Student: The target is an mRNA interferase from Bacteroidota: MSYQRFELWLANLNPQSGTEVGKTRPVVIVQSDMLNAAGHPSTMVCPLTTNLKPKATILRIHLNEGDGGLNGPGDILVDQVTAIDNRRFRRKLGDLPEAAAEQLVDALRIVLDLED

The starting minibinder is: MEMTFLEALREFRKGQMSPEDAEKIREILYEEVEAEGLNPEVRKELERRALRILDRVIKEVESQ

Predicted structure:
């Protein structure tokens, strides 16, 4: 399996029932590579949005065009951690810059009330 | 300064900000939490959690 933590992927987050077309959005993998290396069938991710909120700097990590292979700016939605079935991944975009990955870890600790 | 709290925390942890800058980092946090537009109780809780992490990082840097 090639899914590794802090990779950005296009993924289908809203699987269709009936006639609805699933929505494909960028996500960043936040799941530990221990599970990823073991072939765990689901992966915890944070979705991204192009609906930017520059003033939301703890609940969002702001990425610029080109970061992780993005075609434009995007915000990582730190408070929307979710698990997706691995079959929902479509294409790898790239790797999160180290600075953004470190900020994401701190943001997750704050949002999830985790102690170091 | 237009640095975010998370950016400042990272720079502090890496030794690229002086220990005297800890108060500046707190001020950045207060402004960001105020601007985020969350209800006051959520703002205070996020602030408390972020300050706890900052205090731990300060202690780590000072023990170097």
């Amino acid at each position: 399996m090639s899914y590794q933590r802090f990779e950005l992927w296009l993924a289908n987050l809203n699987p269709q029932s009936g006639t609805e077309v699933g929505k494909t959005r960028p996500v960043v993998i936040v799941q530990s590579d221990m599970l990823n290396a073991a072939g765990h069938p689901s992966t915890m991710v944070c979705p991204l949005t192009t609906n930017l909120k520059p003033k939301a700097t703890i609940l969002r990590i702001h990425l610029n065009e080109g970061d992780g292979g993005l075609n434009g700016p995007g915000d990582i939605l730190v408070d929307q951690v979710t698990a997706i079935d691995n079959r929902r991944f479509r294409r790898k975009l790239g790797d999160l810059p180290e600075a953004a990955a470190e900020q994401l870890v701190d943001a997750l600790r704050i949002v999830l009330d985790l102690e170091d | 300064m237009e640095m975010t709290f998370l950016e400042a925390l990272r720079e502090f942890r890496k030794g690229q900000m002086s220990p005297e800058d800890a108060e500046k980092i707190r001020e950045i946090l207060y402004e960001e939490v105020e601007a985020e537009g969350l209800n006051p109780e959520v703002r205070k809780e996020l602030e408390r959690r972020a300050l706890r992490i900052l205090d731990r990082v300060i202690k780590e840097v000072e023990s170097q």

All structures and outcomes here are model predictions, not experimental results.

How does the binder swap L38→M alter the interaction with the target?

Tutor: The predicted interaction is diminished. L38, in a binder loop, rests against the target's L59, while methionine has no reliably defined position. The more flexible chain may settle less well there. The starting design remains the parent, the best so far, on which the next candidate is built.

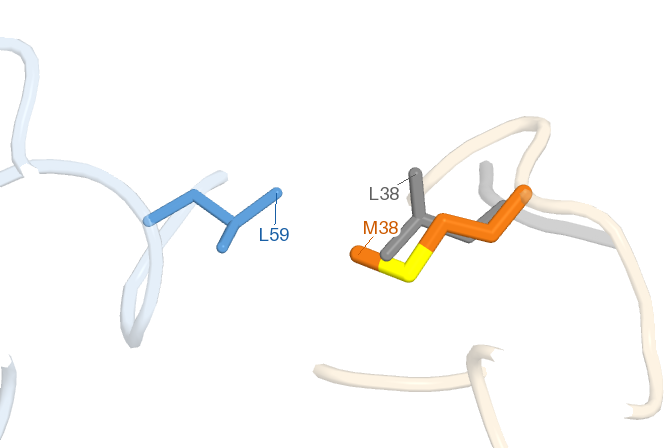
L38→M beside target L59, with the old side chain gray, the new one orange and target residues blue. Each close-up shows one of several predicted models, with close polar atoms joined by dashes; the description keeps to bonds found in a majority of the models.

Student: Does R10→Q with A35→D weaken or strengthen the association?

Tutor: It is predicted to strengthen it, and both swaps carry forward. In helix 1, Q10 trades arginine's salt bridge to target E102 for hydrogen bonds to E102, Q103 and the backbone of A99. In helix 2, A35 touched target K55, whereas D35 forms a salt bridge with K53. Nearby, binder E36 loses its hold on target A56 and L59. Either swap could account for the gain.

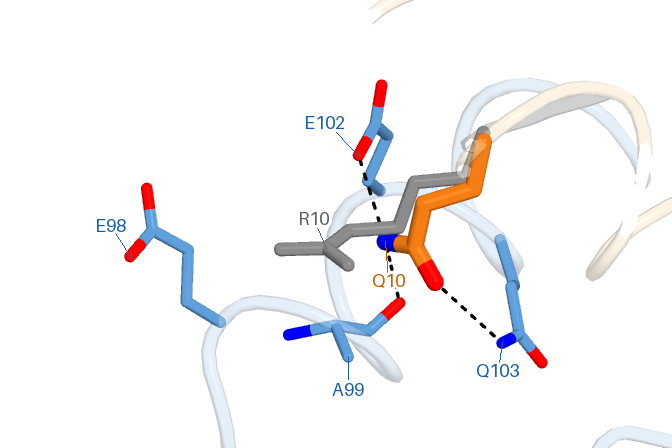
R10→Q with target E98, A99, E102 and Q103.

Student: Is I53→L a neutral change as far as binding goes?

Tutor: No, it's modelled as beneficial and joins the parent. Isoleucine at this helix 3 position lay against target R109, while leucine meets D106 and I110. Leucine branches farther from the backbone, which may fit this face of the target helix better.

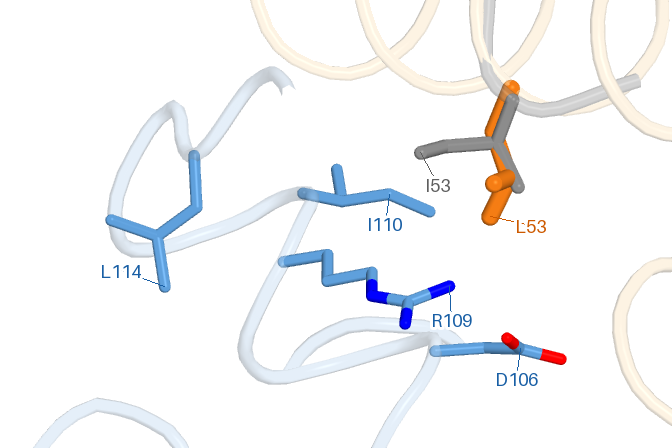
I53→L with target D106, R109, I110 and L114.

Student: Could D35→S with R52→Q weaken the interaction?

Tutor: Yes, it is expected to, so the parent stays. S35 gives up the salt bridge to target K53 and only grazes K55. In helix 3, Q52 loses arginine's bridges to target D113 and E115. Lost charge pairing is a plausible cause, though the two effects can't be separated.

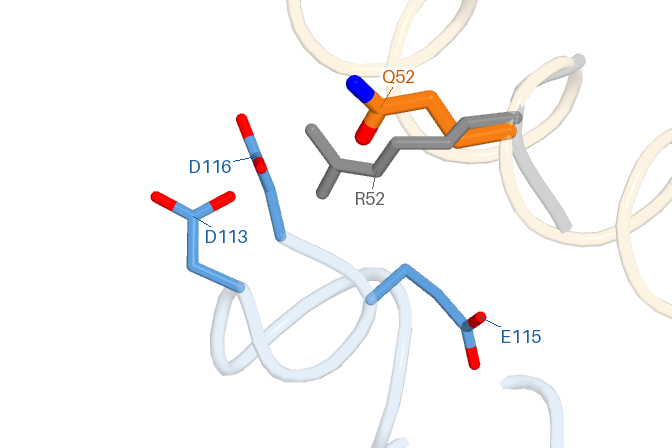
R52→Q with target D113, E115 and D116.

Student: How does R49→N alter the interaction?

Tutor: The computed interaction is enhanced, and this candidate becomes the parent. R49, in helix 3, formed a salt bridge with target D113 and hydrogen bonds to the backbone of I110 and V111. Asparagine keeps the I110 contacts and hydrogen-bonds to D113. A shorter chain may cost less to hold in place, but the contacts alone don't explain the gain.

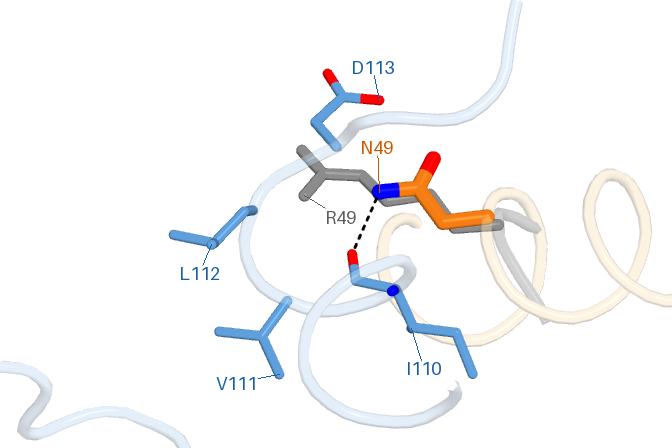
R49→N with target I110, V111, L112 and D113.

Student: Does T4→R with L53→E weaken or strengthen the association?

Tutor: It weakens it in the prediction, and neither swap is kept. Binder loop position 4 touches target T57 either way. E53 gains a salt bridge to target R109 but brings negative charge close to D106 and against hydrophobic I110. That may cost more than the bridge returns, although R4 could also contribute.

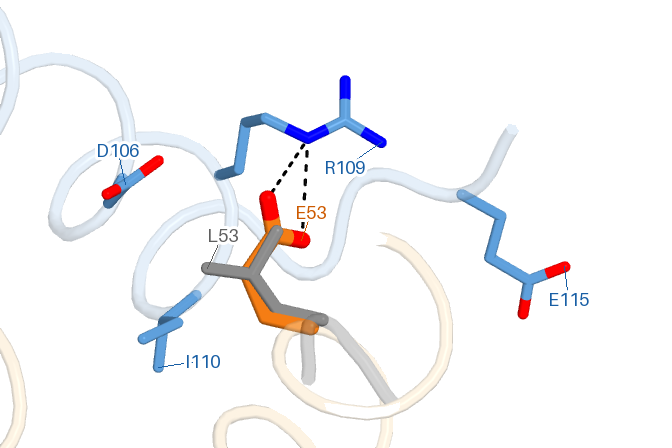
L53→E with target D106, R109, I110 and E115.

Student: Is A22→S neutral for binding?

Tutor: Yes, it's predicted to be about neutral. Neither residue at this helix 2 position makes lasting contact with the target. The parent keeps alanine.

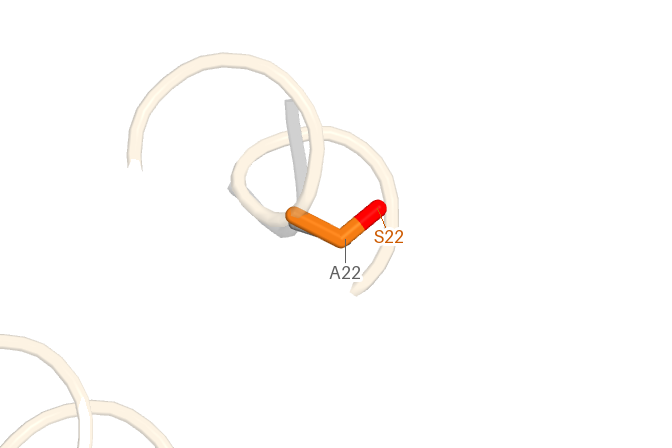
A22→S, with no target residue near enough to draw.

Student: Could Q64→R weaken the interaction?

Tutor: Unlikely; predicted binding stays similar. This is the binder's last residue, and the added charge finds no steady partner on the target. The parent is unchanged.

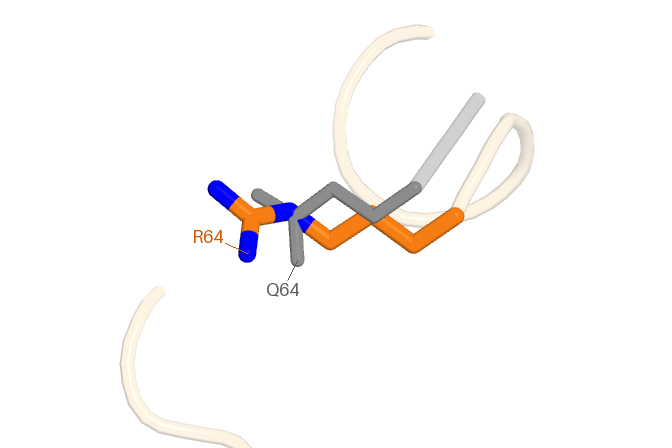
Q64→R, with no target residue close enough to show.

Student: What does E32→Q do to the interaction?

Tutor: The modelled interaction is enhanced, so Q32 is kept. E32, in helix 2, hydrogen-bonded to target T57, while glutamine only brushes K55 and T57. However, binder E36 now lies against target A56 and bonds to the backbone of T57 and I58. Removing a neighbouring negative charge may help E36 settle onto that loop.

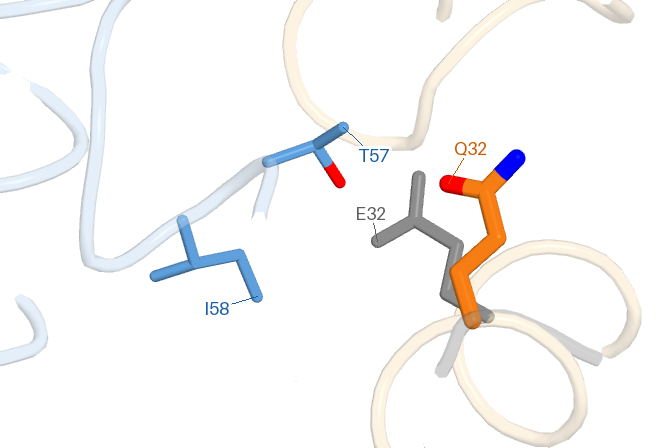
E32→Q with target T57 and I58.

Student: Does A50→M weaken or strengthen the association?

Tutor: It is predicted to weaken it, so alanine stays. A50, in helix 3, sits against target I110. Methionine reaches I58 as well, but binder L46 loses contact with both. The larger side chain seems to displace a useful neighbour.

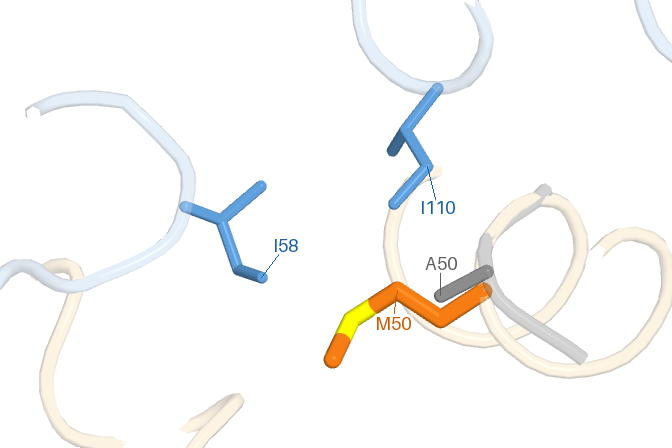
A50→M with target I58 and I110.

Student: Is the reversal L53→I a neutral change?

Tutor: No, it's computed to be detrimental, and leucine stays. L53 touches target D106, I110 and E115, whereas isoleucine touches R109 and I110. Binder R56 also loses its salt bridge to target E115. Since these side chains are isomers, shape again appears to matter.

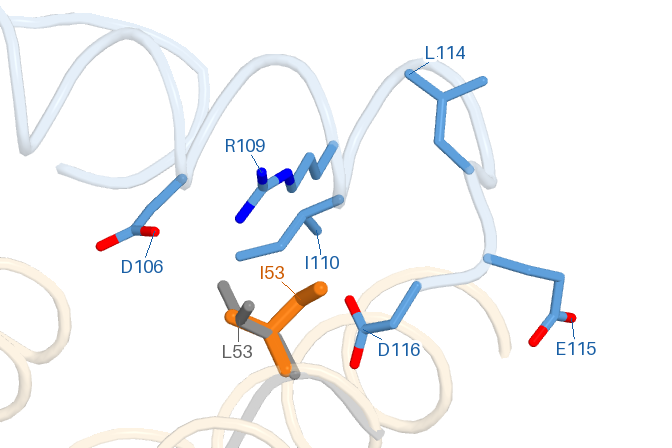
L53→I with target D106, R109, I110, L114, E115 and D116.

Student: Could E2→N with L51→N weaken the interaction?

Tutor: Yes, weaker binding is expected, and both are dropped. Neither binder position, 2 in a loop or 51 in helix 3, steadily touches the target before or after. Contacts with the target loop around I58 shift partly from binder E36 to E34. Asparagine is a poor helix former, so N51 might unsettle the fold, but the contacts give no clear cause.

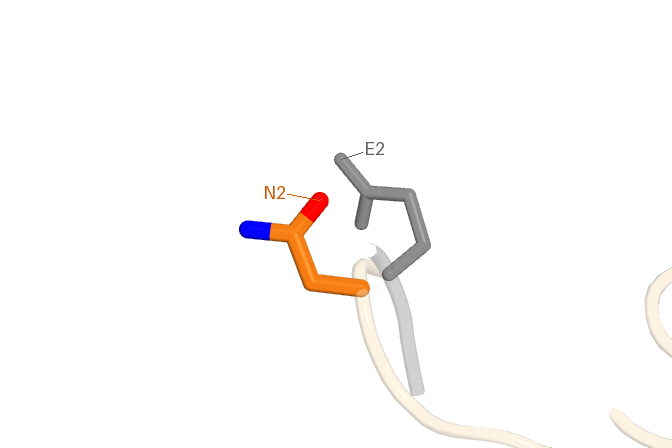
E2→N, with no target residue within drawing range.

Student: How does L6→T alter the interaction?

Tutor: The predicted interaction is greatly diminished, so the parent keeps leucine. L6, in helix 1, rests on target Q103. Threonine retains that contact and adds A107, so the contacts don't explain the drop. A smaller, polar, beta-branched residue may bury less hydrophobic surface and support the helix less well.

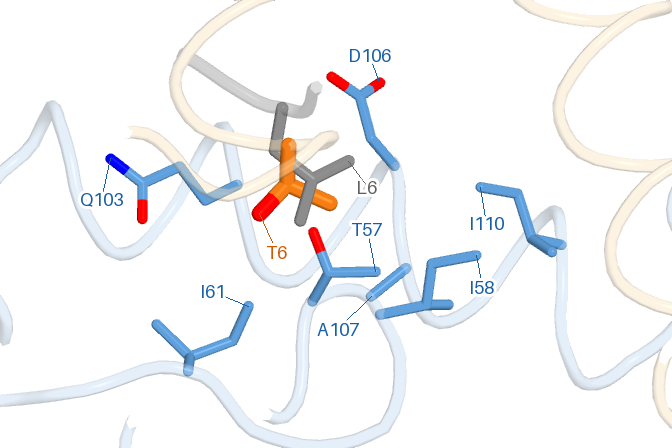
L6→T with target T57, I58, I61, Q103, D106, A107 and I110.

Student: Does E36→Q weaken or strengthen the association?

Tutor: It weakens the modelled association and isn't kept. From helix 2, E36 hydrogen-bonds to the backbone of target T57, I58 and L59. Glutamine shifts to K55, T57 and I58, letting go of L59. A carboxylate probably suits this loop because both its oxygens can accept bonds from backbone NH groups.

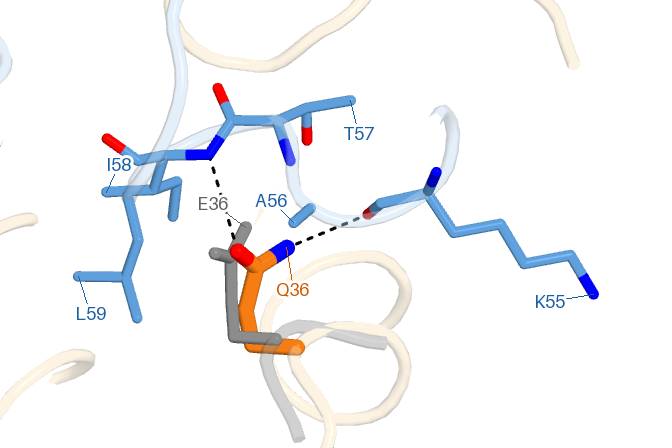
E36→Q with target K55, A56, T57, I58 and L59.

Student: Is L38→A neutral as far as binding goes?

Tutor: Yes, roughly neutral by prediction, and the parent stays. Alanine loses the contact with target L59, but binder L46 picks it up while leaving I58 and I110. Leucine thus seems dispensable here, and methionine's earlier setback probably reflects more than losing that contact.

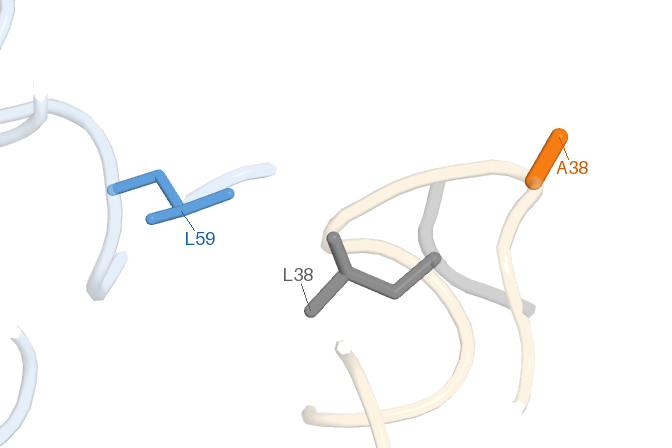
L38→A beside target L59.

Student: Could L29→Y weaken the interaction?

Tutor: Yes, the predicted loss is large, so leucine remains. L29, in helix 2, only skims target I58. Tyrosine makes fuller contact, but binder L46 loses I58 and binder E36 loses its grip on target L59. The bulky ring may disrupt the fit around it.

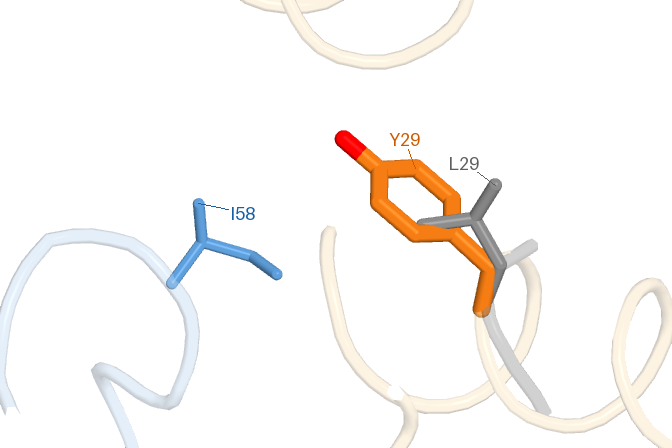
L29→Y beside target I58.

Student: How does R13→Y change the interaction?

Tutor: The computed interaction is sharply diminished, and the swap is discarded. R13, in helix 1, forms salt bridges with target E102 and D106. Tyrosine touches and hydrogen-bonds to D106 alone. This acidic patch appears to need a positive partner.

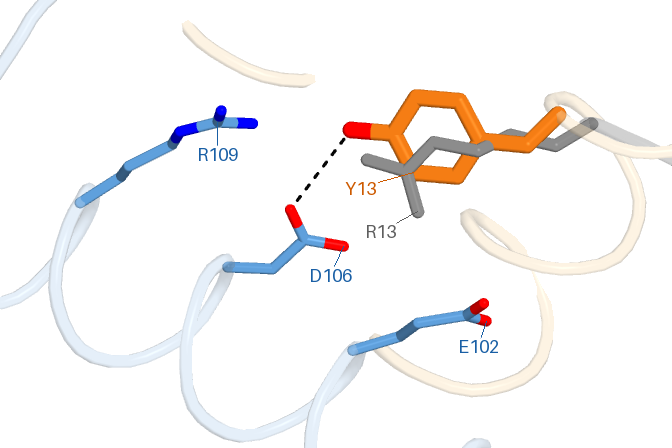
R13→Y with target E102, D106 and R109.

Student: Does M17→L with K24→E weaken or strengthen the association?

Tutor: It is expected to weaken it, so the parent stands. Neither binder position, 17 in a loop or 24 in helix 2, has a stable target contact before or after. Binder E36 loses its contacts with target A56 and T57, suggesting an indirect effect, but the cause is unclear.

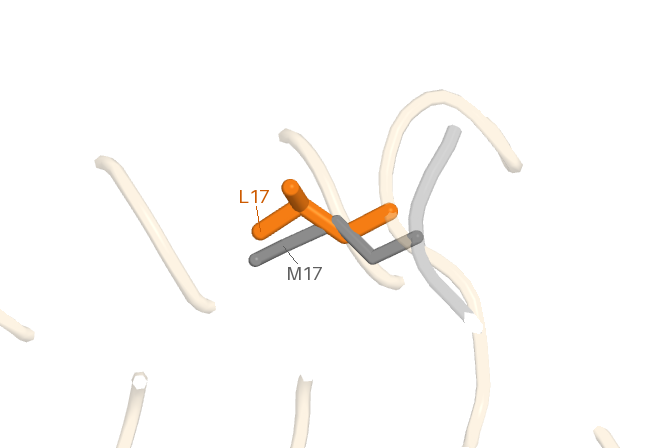
M17→L, with no target residue near enough to appear.

Student: Which design is best overall?

Tutor: The one carrying R10→Q, E32→Q, A35→D, R49→N and I53→L. It is predicted to bind far better than the start, with a confidently modelled interface: MEMTFLEALQEFRKGQMSPEDAEKIREILYEQVEDEGLNPEVRKELERNALRLLDRVIKEVESQ

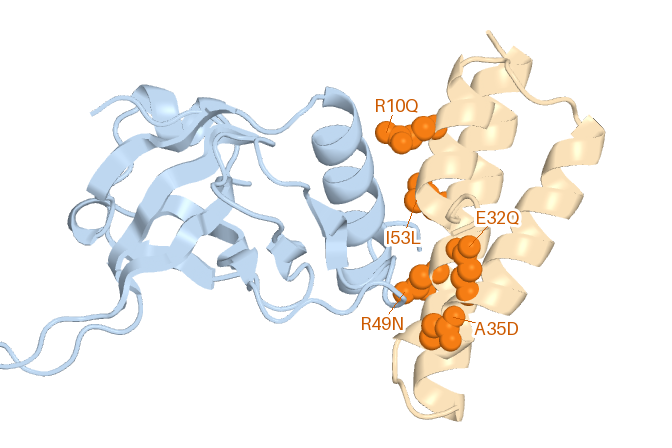
The final complex, with the target pale blue, the binder pale orange and side chains that differ from the start as orange spheres.

Student: What does this target want from a binder?

Tutor: Along the target helix from A99 to D106, the predictions favor hydrophobic leucine at binder position 6 and positive arginine at 13. Hydrogen-bonding glutamine at 10 and aspartate at 35, near the target's lysines, are supported as a pair.

Around target I110 and D113, they favor a short polar asparagine at binder position 49, a small alanine at 50 and leucine over isoleucine at 53. Binder R52 and R56 face the target's acidic tail. For the target loop from T57 to L59, they favor a glutamate at 36 to grip the backbone, with neutral glutamine nearby at 32.

They disfavor added bulk at 29 or 50, methionine at 38, a small polar residue at 6 and loss of charge at 13 or 36. Swaps away from the interface also call for care, since some lower predicted binding without touching the target.